# Mutating a nanobody against a Rieske domain-containing protein

The site considered here, on a Rieske domain-containing protein from Alphaproteobacteria, mixes nonpolar and acidic side chains across a surface made mostly of strands and loops. Burying nonpolar groups is favorable, but stripping water from polar ones is costly, and a binder has to balance the two.

Target sequence: MNTDAASYIPLLPLADMPDGSVLAVEAAGRSIMLCHFEGRIHALDNMCSHAQEPLACGRMRLGWIACPAHGARFDLETGEALTGPASDPIATYAVRVVDGMIEVAI

Starting nanobody (VHH) sequence: QVQLVESGGGMVQPGGSLRLSCAASGFTISDNLMSWVRRAPGKGPEWVSTIYPNGDRISYADSVKGRFTISRDNAKNTLYLQMNSLKPEDTALYYCATHILEGGILTTHWGQGTQVTVSS

Predicted structure:
Amino acid sequence: MNTDAASYIPLLPLADMPDGSVLAVEAAGRSIMLCHFEGRIHALDNMCSHAQEPLACGRMRLGWIACPAHGARFDLETGEALTGPASDPIATYAVRVVDGMIEVAI
Amino acid sequence: QVQLVESGGGMVQPGGSLRLSCAASGFTISDNLMSWVRRAPGKGPEWVSTIYPNGDRISYADSVKGRFTISRDNAKNTLYLQMNSLKPEDTALYYCATHILEGGILTTHWGQGTQVTVSS
């Protein structure tokens, strides 16, 4: 059985999410942030581990996103807090693009 | 308000067939990506099939290819899943799902699900 295919859920076409964009996704009782950065899609918790603020409205630069409340930066690939005031990482989610569709394992 | 109501589940023997329906209200299914997702006992969600707004793009999980067919009737605002050659491993709660963009947030909507049980 192919359990990897069973875990991913299609969300939206890649064409609907241009490079450089950030989108909040409400799914399965969770708030997830999709980030399109330098040709890759990243999926992370949409909640700053310090301020409990959504991250999707934050600034995305250089492989990180900054919380709009206090500027804590999180690595898009790992979810690690790169700067204070946050110290705890945020969760990441497996993501893939298949036949032009963004799919996320939730 | 968005509502999705699944129906058509039931008990069936291996090799049997069922047709699931998903009645949608509060949005137009022809304008939206529509998916079937299932949740087997003790497991997380498993994607089954997706149909795109224009109907030209349809995709299936490998586990159901050749056995399941997704379709829709835009006039009835209803999504369908024809399930043939059913196996015990197809036993699950089946949901239809869509993703609605509103105010810059993509929100996933699910129905209550319809139970499919495949056993001798």
């Amino acid at each position: 059985m192919n359990t990897d295919a069973a875990s991913y859920i299609p969300l939206l076409p890649l064409a609907d999410m241009p490079d450089g964009s950030v989108l909040a996704v409400e799914a399965a009782g969770r708030s997830i942030m999709l980030c399109h950065f330098e040709g890759r899609i990243h999926a992370l918790d949409n909640m700053c581990s310090h301020a409990q603020e959504p991250l999707a409205c934050g600034r995305m630069r250089l492989g990180w996103i900054a919380c709009p409340a206090h500027g804590a930066r999180f690595d898009l690939e790992t979810g690690e807090a790169l700067t204070g005031p946050a110290s705890d990482p945020i969760a990441t989610y497996a993501v893939r693009v298949v036949d032009g569709m963004i799919e996320v394992a939730i | 308000q968005v509502q999705l109501v699944e129906s058509g589940g039931g008990m069936v023997q291996p090799g049997g067939s069922l047709r699931l329906s998903c009645a949608a209200s509060g949005f137009t299914i022809s304008d939206n990506l529509m998916s079937w997702v299932r949740r087997a006992p003790g497991k997380g969600p498993e994607w089954v099939s997706t149909i795109y707004p224009n109907g030209d793009r349809i995709s299936y999980a490998d586990s159901v290819k050749g056995r399941f067919t997704i379709s829709r009737d835009n006039a009835k605002n209803t999504l369908y899943l024809q399930m043939n050659s059913l196996k015990p491993e197809d036993t699950a709660l089946y949901y239809c799902a869509t993703h609605i963009l509103e105010g810059g947030i993509l929100t996933t909507h699910w129905g209550q699900g319809t139970q499919v049980t495949v056993s001798s």

Every structure and binding outcome described here is a computational prediction, not a measurement. Each step is compared with the baseline, the best design up to that point. Numbering is sequential along each chain and follows no antibody scheme. Target residues are always labelled as such; all others belong to the nanobody.

## 1. T50L and Y52V

In the T50L/Y52V variant, the predicted interaction with the target is weakened. Both CDR2 mutations replace a hydroxyl-bearing side chain with an aliphatic one. Neither the variant nor the starting design can be placed reliably on the target, so contacts cannot explain the loss. The starting design remains the baseline.

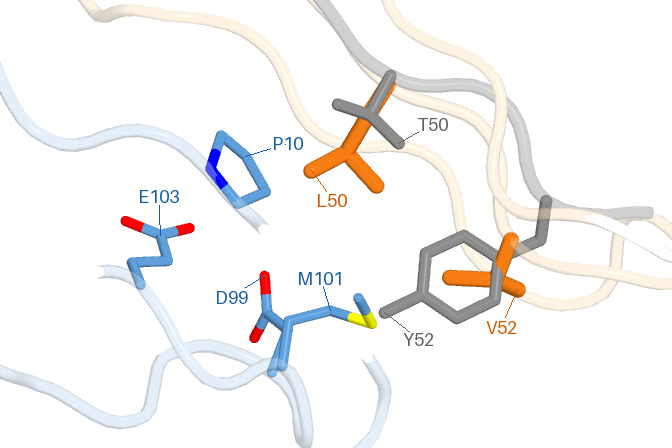
Y52V and T50L near target P10, D99 and M101, with old side chains in gray, new ones in orange and target residues in blue. Each close-up shows one of several predicted models, with close polar atoms joined by dashes; the text follows the consensus of the predictions, so the two can differ.

## 2. R57K, H99F and L106D

One would expect the R57K/H99F/L106D variant to bind more weakly than the baseline. It keeps a positive charge in CDR2, while CDR3 loses a polar ring and trades a leucine for a carboxylate. The binding geometry is still uncertain, and no mutation can be singled out.

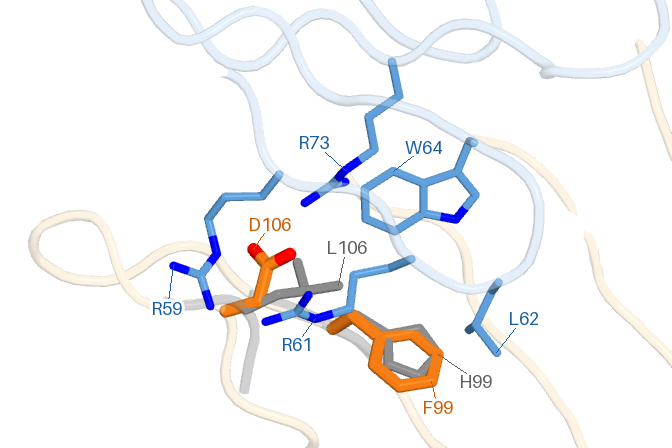
L106D and H99F near target R59, R61, L62 and W64, with the old binder laid onto the new pose.

## 3. L101M, L106V and T108F

The modelled interaction between the target and the L101M/L106V/T108F variant suffers. Reshaping two nonpolar CDR3 side chains and adding an aromatic ring yields no well-defined complex from which to read a cause.

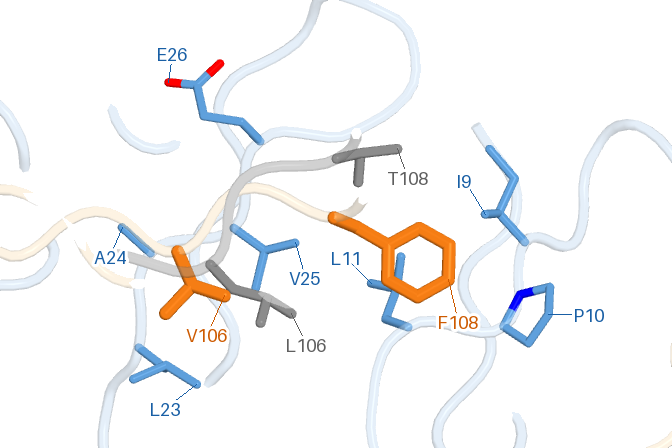
L106V and T108F beside target I9 to L11 and L23 to E26.

## 4. L33M, I58T and T107S

The predicted effect of L33M, I58T and T107S together is to weaken the interaction. These mutations touch all three CDRs but leave the nanobody's placement unresolved, and none is kept.

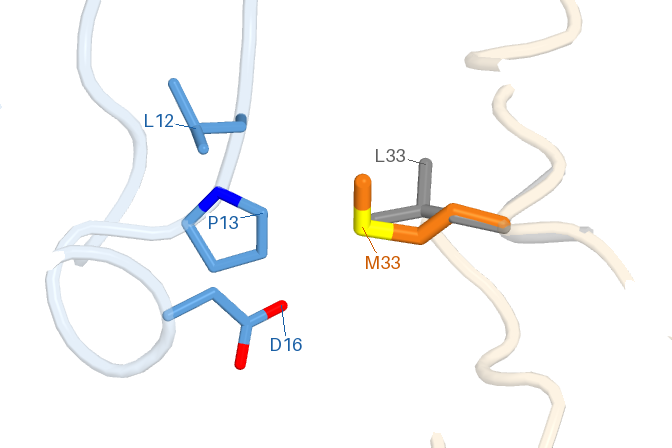
L33M near target L12, P13 and D16, with the old binder laid onto the new pose.

## 5. T108E

In the T108E variant, the predicted interaction is greatly strengthened. A well-defined complex now appears. E108, in CDR3, lies against target E26 and A27, and its backbone hydrogen-bonds to target E26. Its side chain bonds to the backbone of target A28 and G29.

A carboxylate is a good acceptor for backbone NH groups exposed in a loop, and glutamate reaches farther than threonine. This probably explains why an added negative charge suits an already acidic site. T108E is carried forward.

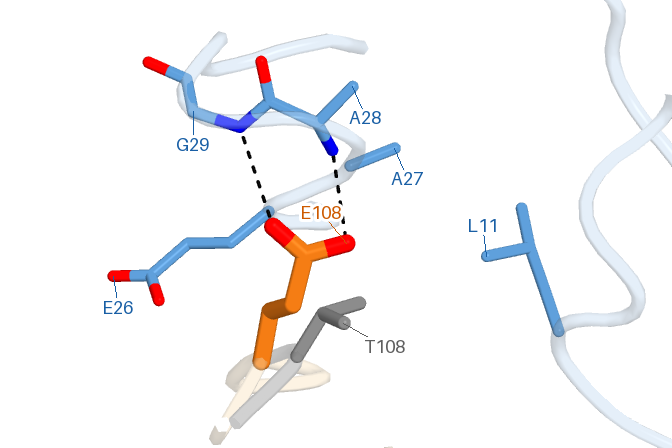
T108E with target L11 and E26 to G29.

## 6. H99Y

The H99Y variant is expected to bind far more weakly than the new baseline. H99, in CDR3, rests against target L11 and hydrogen-bonds to the backbone of target E26. With tyrosine, the complex is no longer reliably defined. The larger ring plausibly cannot fit the same space while offering a hydrogen bond at the same point. H99 stays.

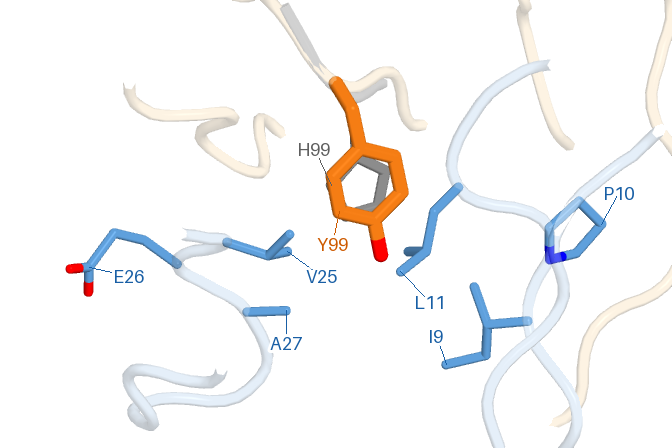
H99Y among target I9 to L11 and V25 to A27.

## 7. R57V, G104A and E108Y

The computed interaction between the target and the R57V/G104A/E108Y variant suffers severely. In the baseline, R57 contacts target D99 and bonds to its backbone, G104 grazes target L23 and A24, and E108 holds the loop at target A28 and G29. The variant has no dependable placement. Given step 5, losing the carboxylate is a likely cause, although the other mutations may contribute.

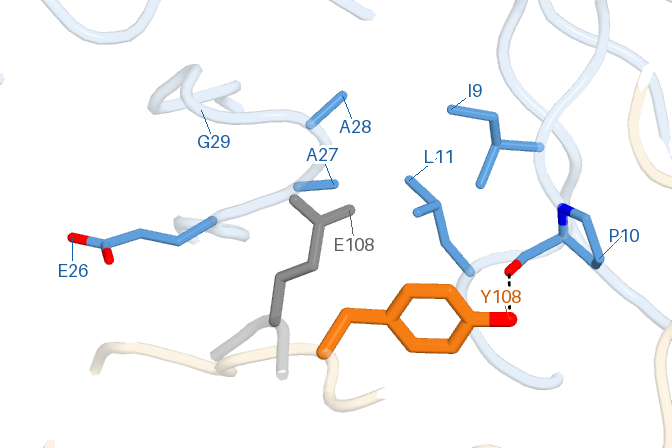
E108Y with target I9 to L11 and E26 to G29.

## 8. T50V

T50V is predicted to leave the interaction essentially as it is. Threonine and valine have similar shapes, and both sit against target P10, which suggests that the hydroxyl matters little here. With no clear gain, the baseline keeps T50.

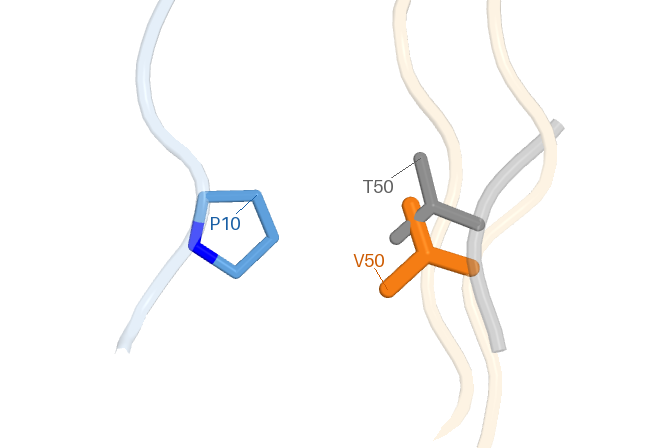
T50V beside target P10.

## 9. Y52R, R57K and L101R

In the Y52R/R57K/L101R variant, the predicted interaction is strengthened. Y52 lies against target M101, whereas R52 also contacts target D99 and hydrogen-bonds to the backbone of target V98 and D99. K57 gives up the hydrogen bond of R57 and only brushes target D99. In CDR3, R101 turns a marginal contact with target L23 into a fuller one and bonds to the backbone of target D16.

Arginine is long, donates hydrogen bonds to carbonyls and complements nearby acids, so either new arginine could account for the gain. All three mutations enter the baseline.

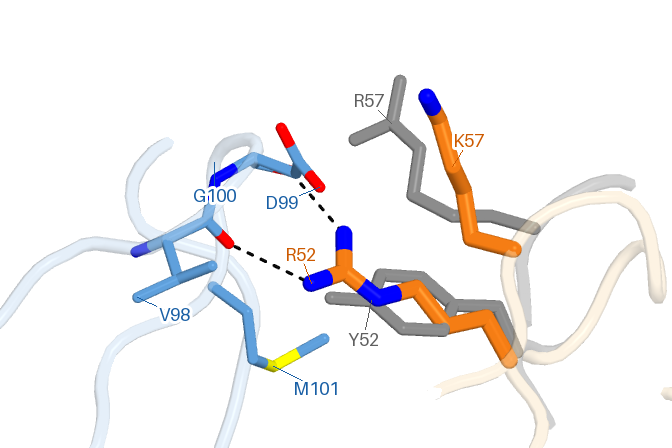
Y52R and R57K beside target V98 to M101.

## 10. R101N, L106I and E108N

One would expect the R101N/L106I/E108N variant to bind much more weakly than the baseline. L106 normally nestles among target L11, L12 and V25, while its backbone pairs with that of target A24 and E26, as a neighboring β-strand would. The variant cannot be positioned with confidence. Isoleucine's branching may disturb this fit, and the asparagines may be too short to replace the bonds of R101 and E108, but these effects cannot be separated.

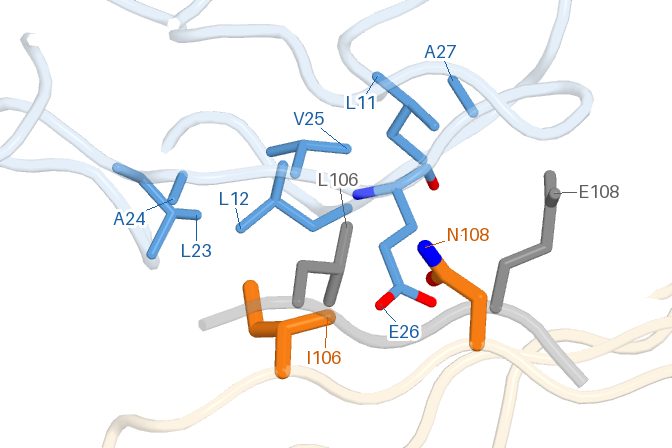
E108N and L106I near target L11, L12 and L23 to A27, with the variant laid onto the earlier design's pose.

## 11. G104K

The modelled interaction between the target and the G104K variant is largely unaffected. G104 only skims target L23 and A24, whereas K104 forms a backbone-to-backbone hydrogen bond with target A24. That bond does not use the lysine side chain and brings no evident benefit, so G104 remains.

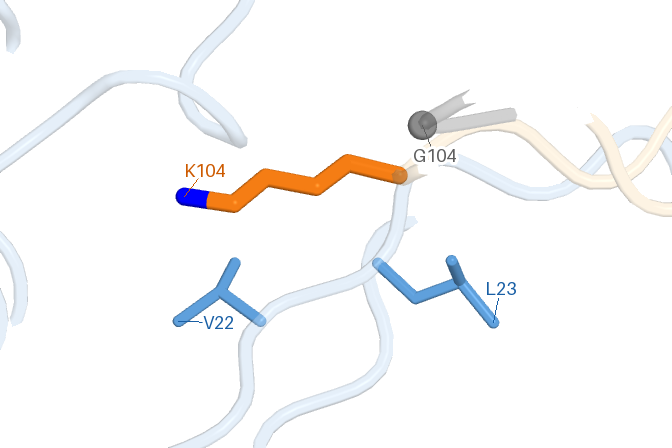
G104K near target V22 and L23.

## 12. R52Y and R101G

The predicted effect of R52Y with R101G is to weaken the interaction sharply. The side chains that bond to the backbone of target V98, D99 and D16 are removed, and the binding geometry becomes uncertain. An earlier baseline forms a defined complex with Y52 and L101, so glycine may carry an extra cost by loosening CDR3 or abandoning target L23. Both arginines stay.

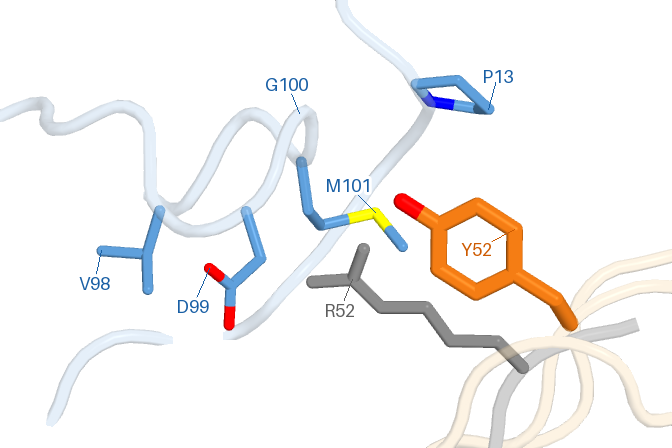
R52Y with target P13 and V98 to M101.

## 13. L33I and T50S

In the L33I/T50S variant, the computed interaction is weakened. I33, in CDR1, contacts target P10 and M101 just as leucine does. The smaller S50, however, scarcely reaches target P10, and framework residue W47 loses its contact with target I9. Together with step 8, this suggests that the methyl group shared by threonine and valine is useful, though L33I may also play a part.

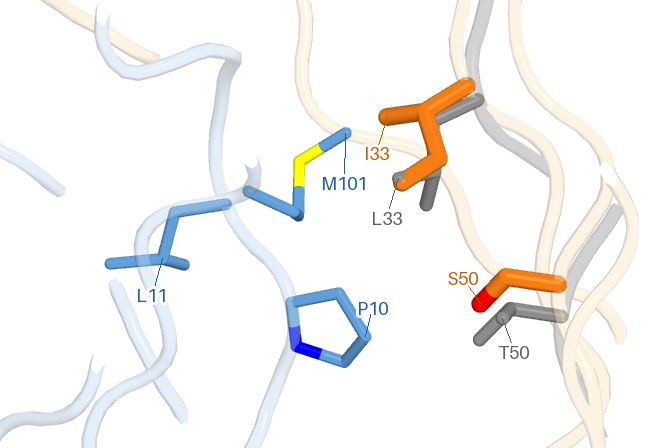
L33I and T50S with target P10, L11 and M101.

## 14. L33Y and R52Y

The L33Y/R52Y variant is expected to bind far more weakly than the baseline. Y33 still meets target M101 but exchanges target P10 for target P13. Y52 retains only target M101, losing the hydrogen bonds to target V98 and D99. The complex remains defined, so the loss plausibly reflects those missing bonds, a ring too bulky for position 33, or both.

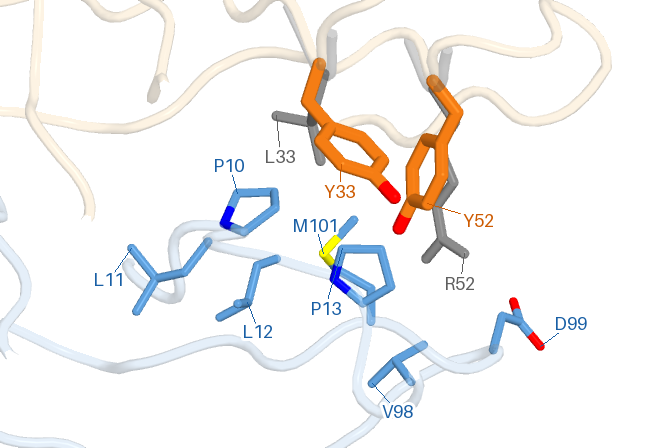
L33Y and R52Y with target P10 to P13, V98, D99 and M101.

## 15. T107S

The predicted interaction between the target and the T107S variant is about the same as for the baseline. Either residue makes only glancing contact with target E26. Elsewhere, R52 loses its bond to the backbone of target V98, which hints that this bond alone is not decisive. T107 is retained.

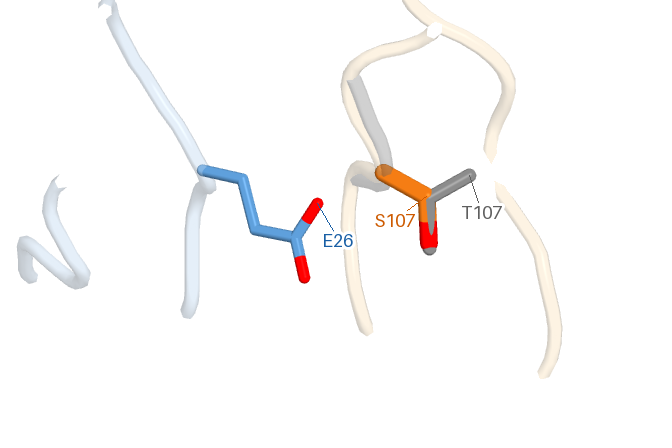
T107S beside target E26.

## 16. L33H and I105L

L33H and I105L together are predicted to strengthen the interaction. H33 preserves leucine's contacts with target P10 and M101, adds target L11, and hydrogen-bonds to the backbone of target P10. L105 lies against target A24, as I105 does. H99 also gains a bond to the backbone of target P10, and T107 settles against target E26.

Histidine's compact ring can both cover nonpolar surface and satisfy a carbonyl. That makes L33H an attractive explanation, but I105L could also help by adjusting CDR3. Both are carried forward.

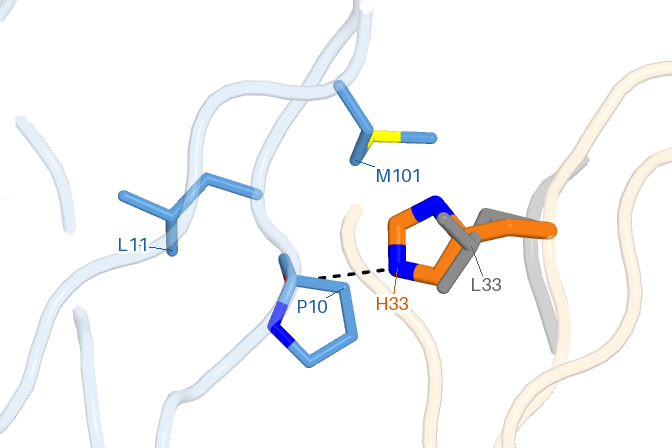
L33H with target P10, L11 and M101.

## 17. G104K

With G104K made on the updated baseline, the predicted interaction is preserved. G104 now already pairs with the backbone of target A24, and lysine does the same. W47 loses contact with target A28, and R52 no longer packs against target D99, with little net effect. The mutation is not adopted.

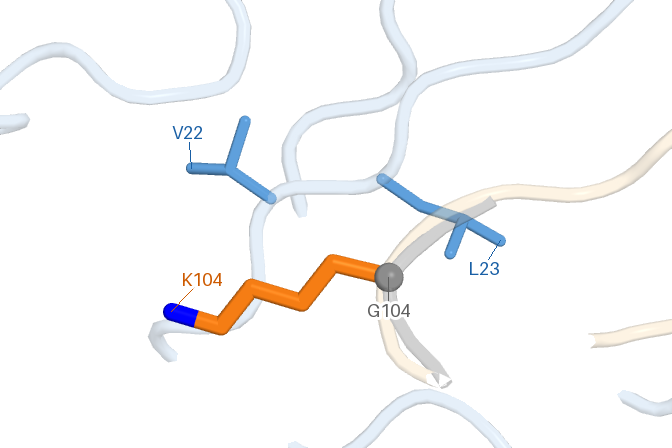
G104K beside target V22 and L23.

## 18. R52E, G104D and L106G

One would expect the R52E/G104D/L106G variant to bind far more weakly than the baseline. No reliable complex emerges, and several causes are possible. E52 cannot donate arginine's hydrogen bonds and may repel target D99. D104 adds further negative charge where glycine pairs with target A24. G106 removes the side chain that covers target L11, L12 and V25. The baseline is unchanged.

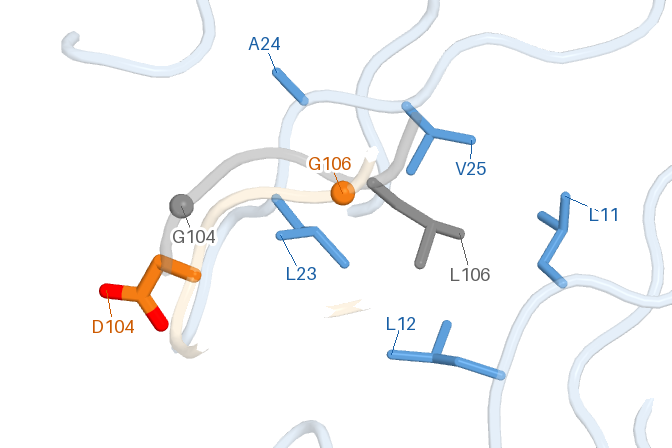
L106G and G104D near target L11, L12 and L23 to V25, with the variant laid onto the earlier design's pose.

## What the predictions favor

The best design is that of step 16, which carries L33H, Y52R, R57K, L101R, I105L and T108E. Its predicted binding is far better than that of the starting design, and its interface is modelled with confidence.

Final sequence: QVQLVESGGGMVQPGGSLRLSCAASGFTISDNHMSWVRRAPGKGPEWVSTIRPNGDKISYADSVKGRFTISRDNAKNTLYLQMNSLKPEDTALYYCATHIREGGLLTEHWGQGTQVTVSS

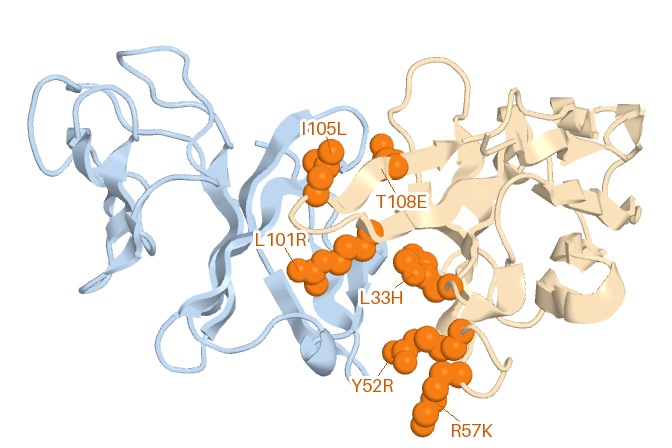
The final complex, with the target in pale blue, the binder in pale orange and side chains that differ from the start as orange spheres.

The predictions favor a binder that hydrogen-bonds to this target's exposed backbone while covering the nonpolar surface beside it. At the center, G104 and L106 pair with the target strand from A24 to E26, and the L106 side chain covers target L11, L12 and V25. Glutamate at 108, which engages the backbone of target A28 and G29, gives the only gain traceable to a single mutation.

Around this core, the models favor compact hydrogen-bonding rings, the histidines at 33 and 99, near target P10 and L11. They also favor long, positively charged donors, the arginines at 52 and 101, near target D99 and D16. Support for positions 33, 52, 101 and 106 comes only from combined mutations. Position 50 accepts threonine or valine against target P10, while 104 tolerates lysine and 107 tolerates serine.

The clearest substitution to avoid is tyrosine at 99. Combinations that replace L106, E108 or either arginine, shrink position 50, or put tyrosine at 33 are also predicted to bind more weakly.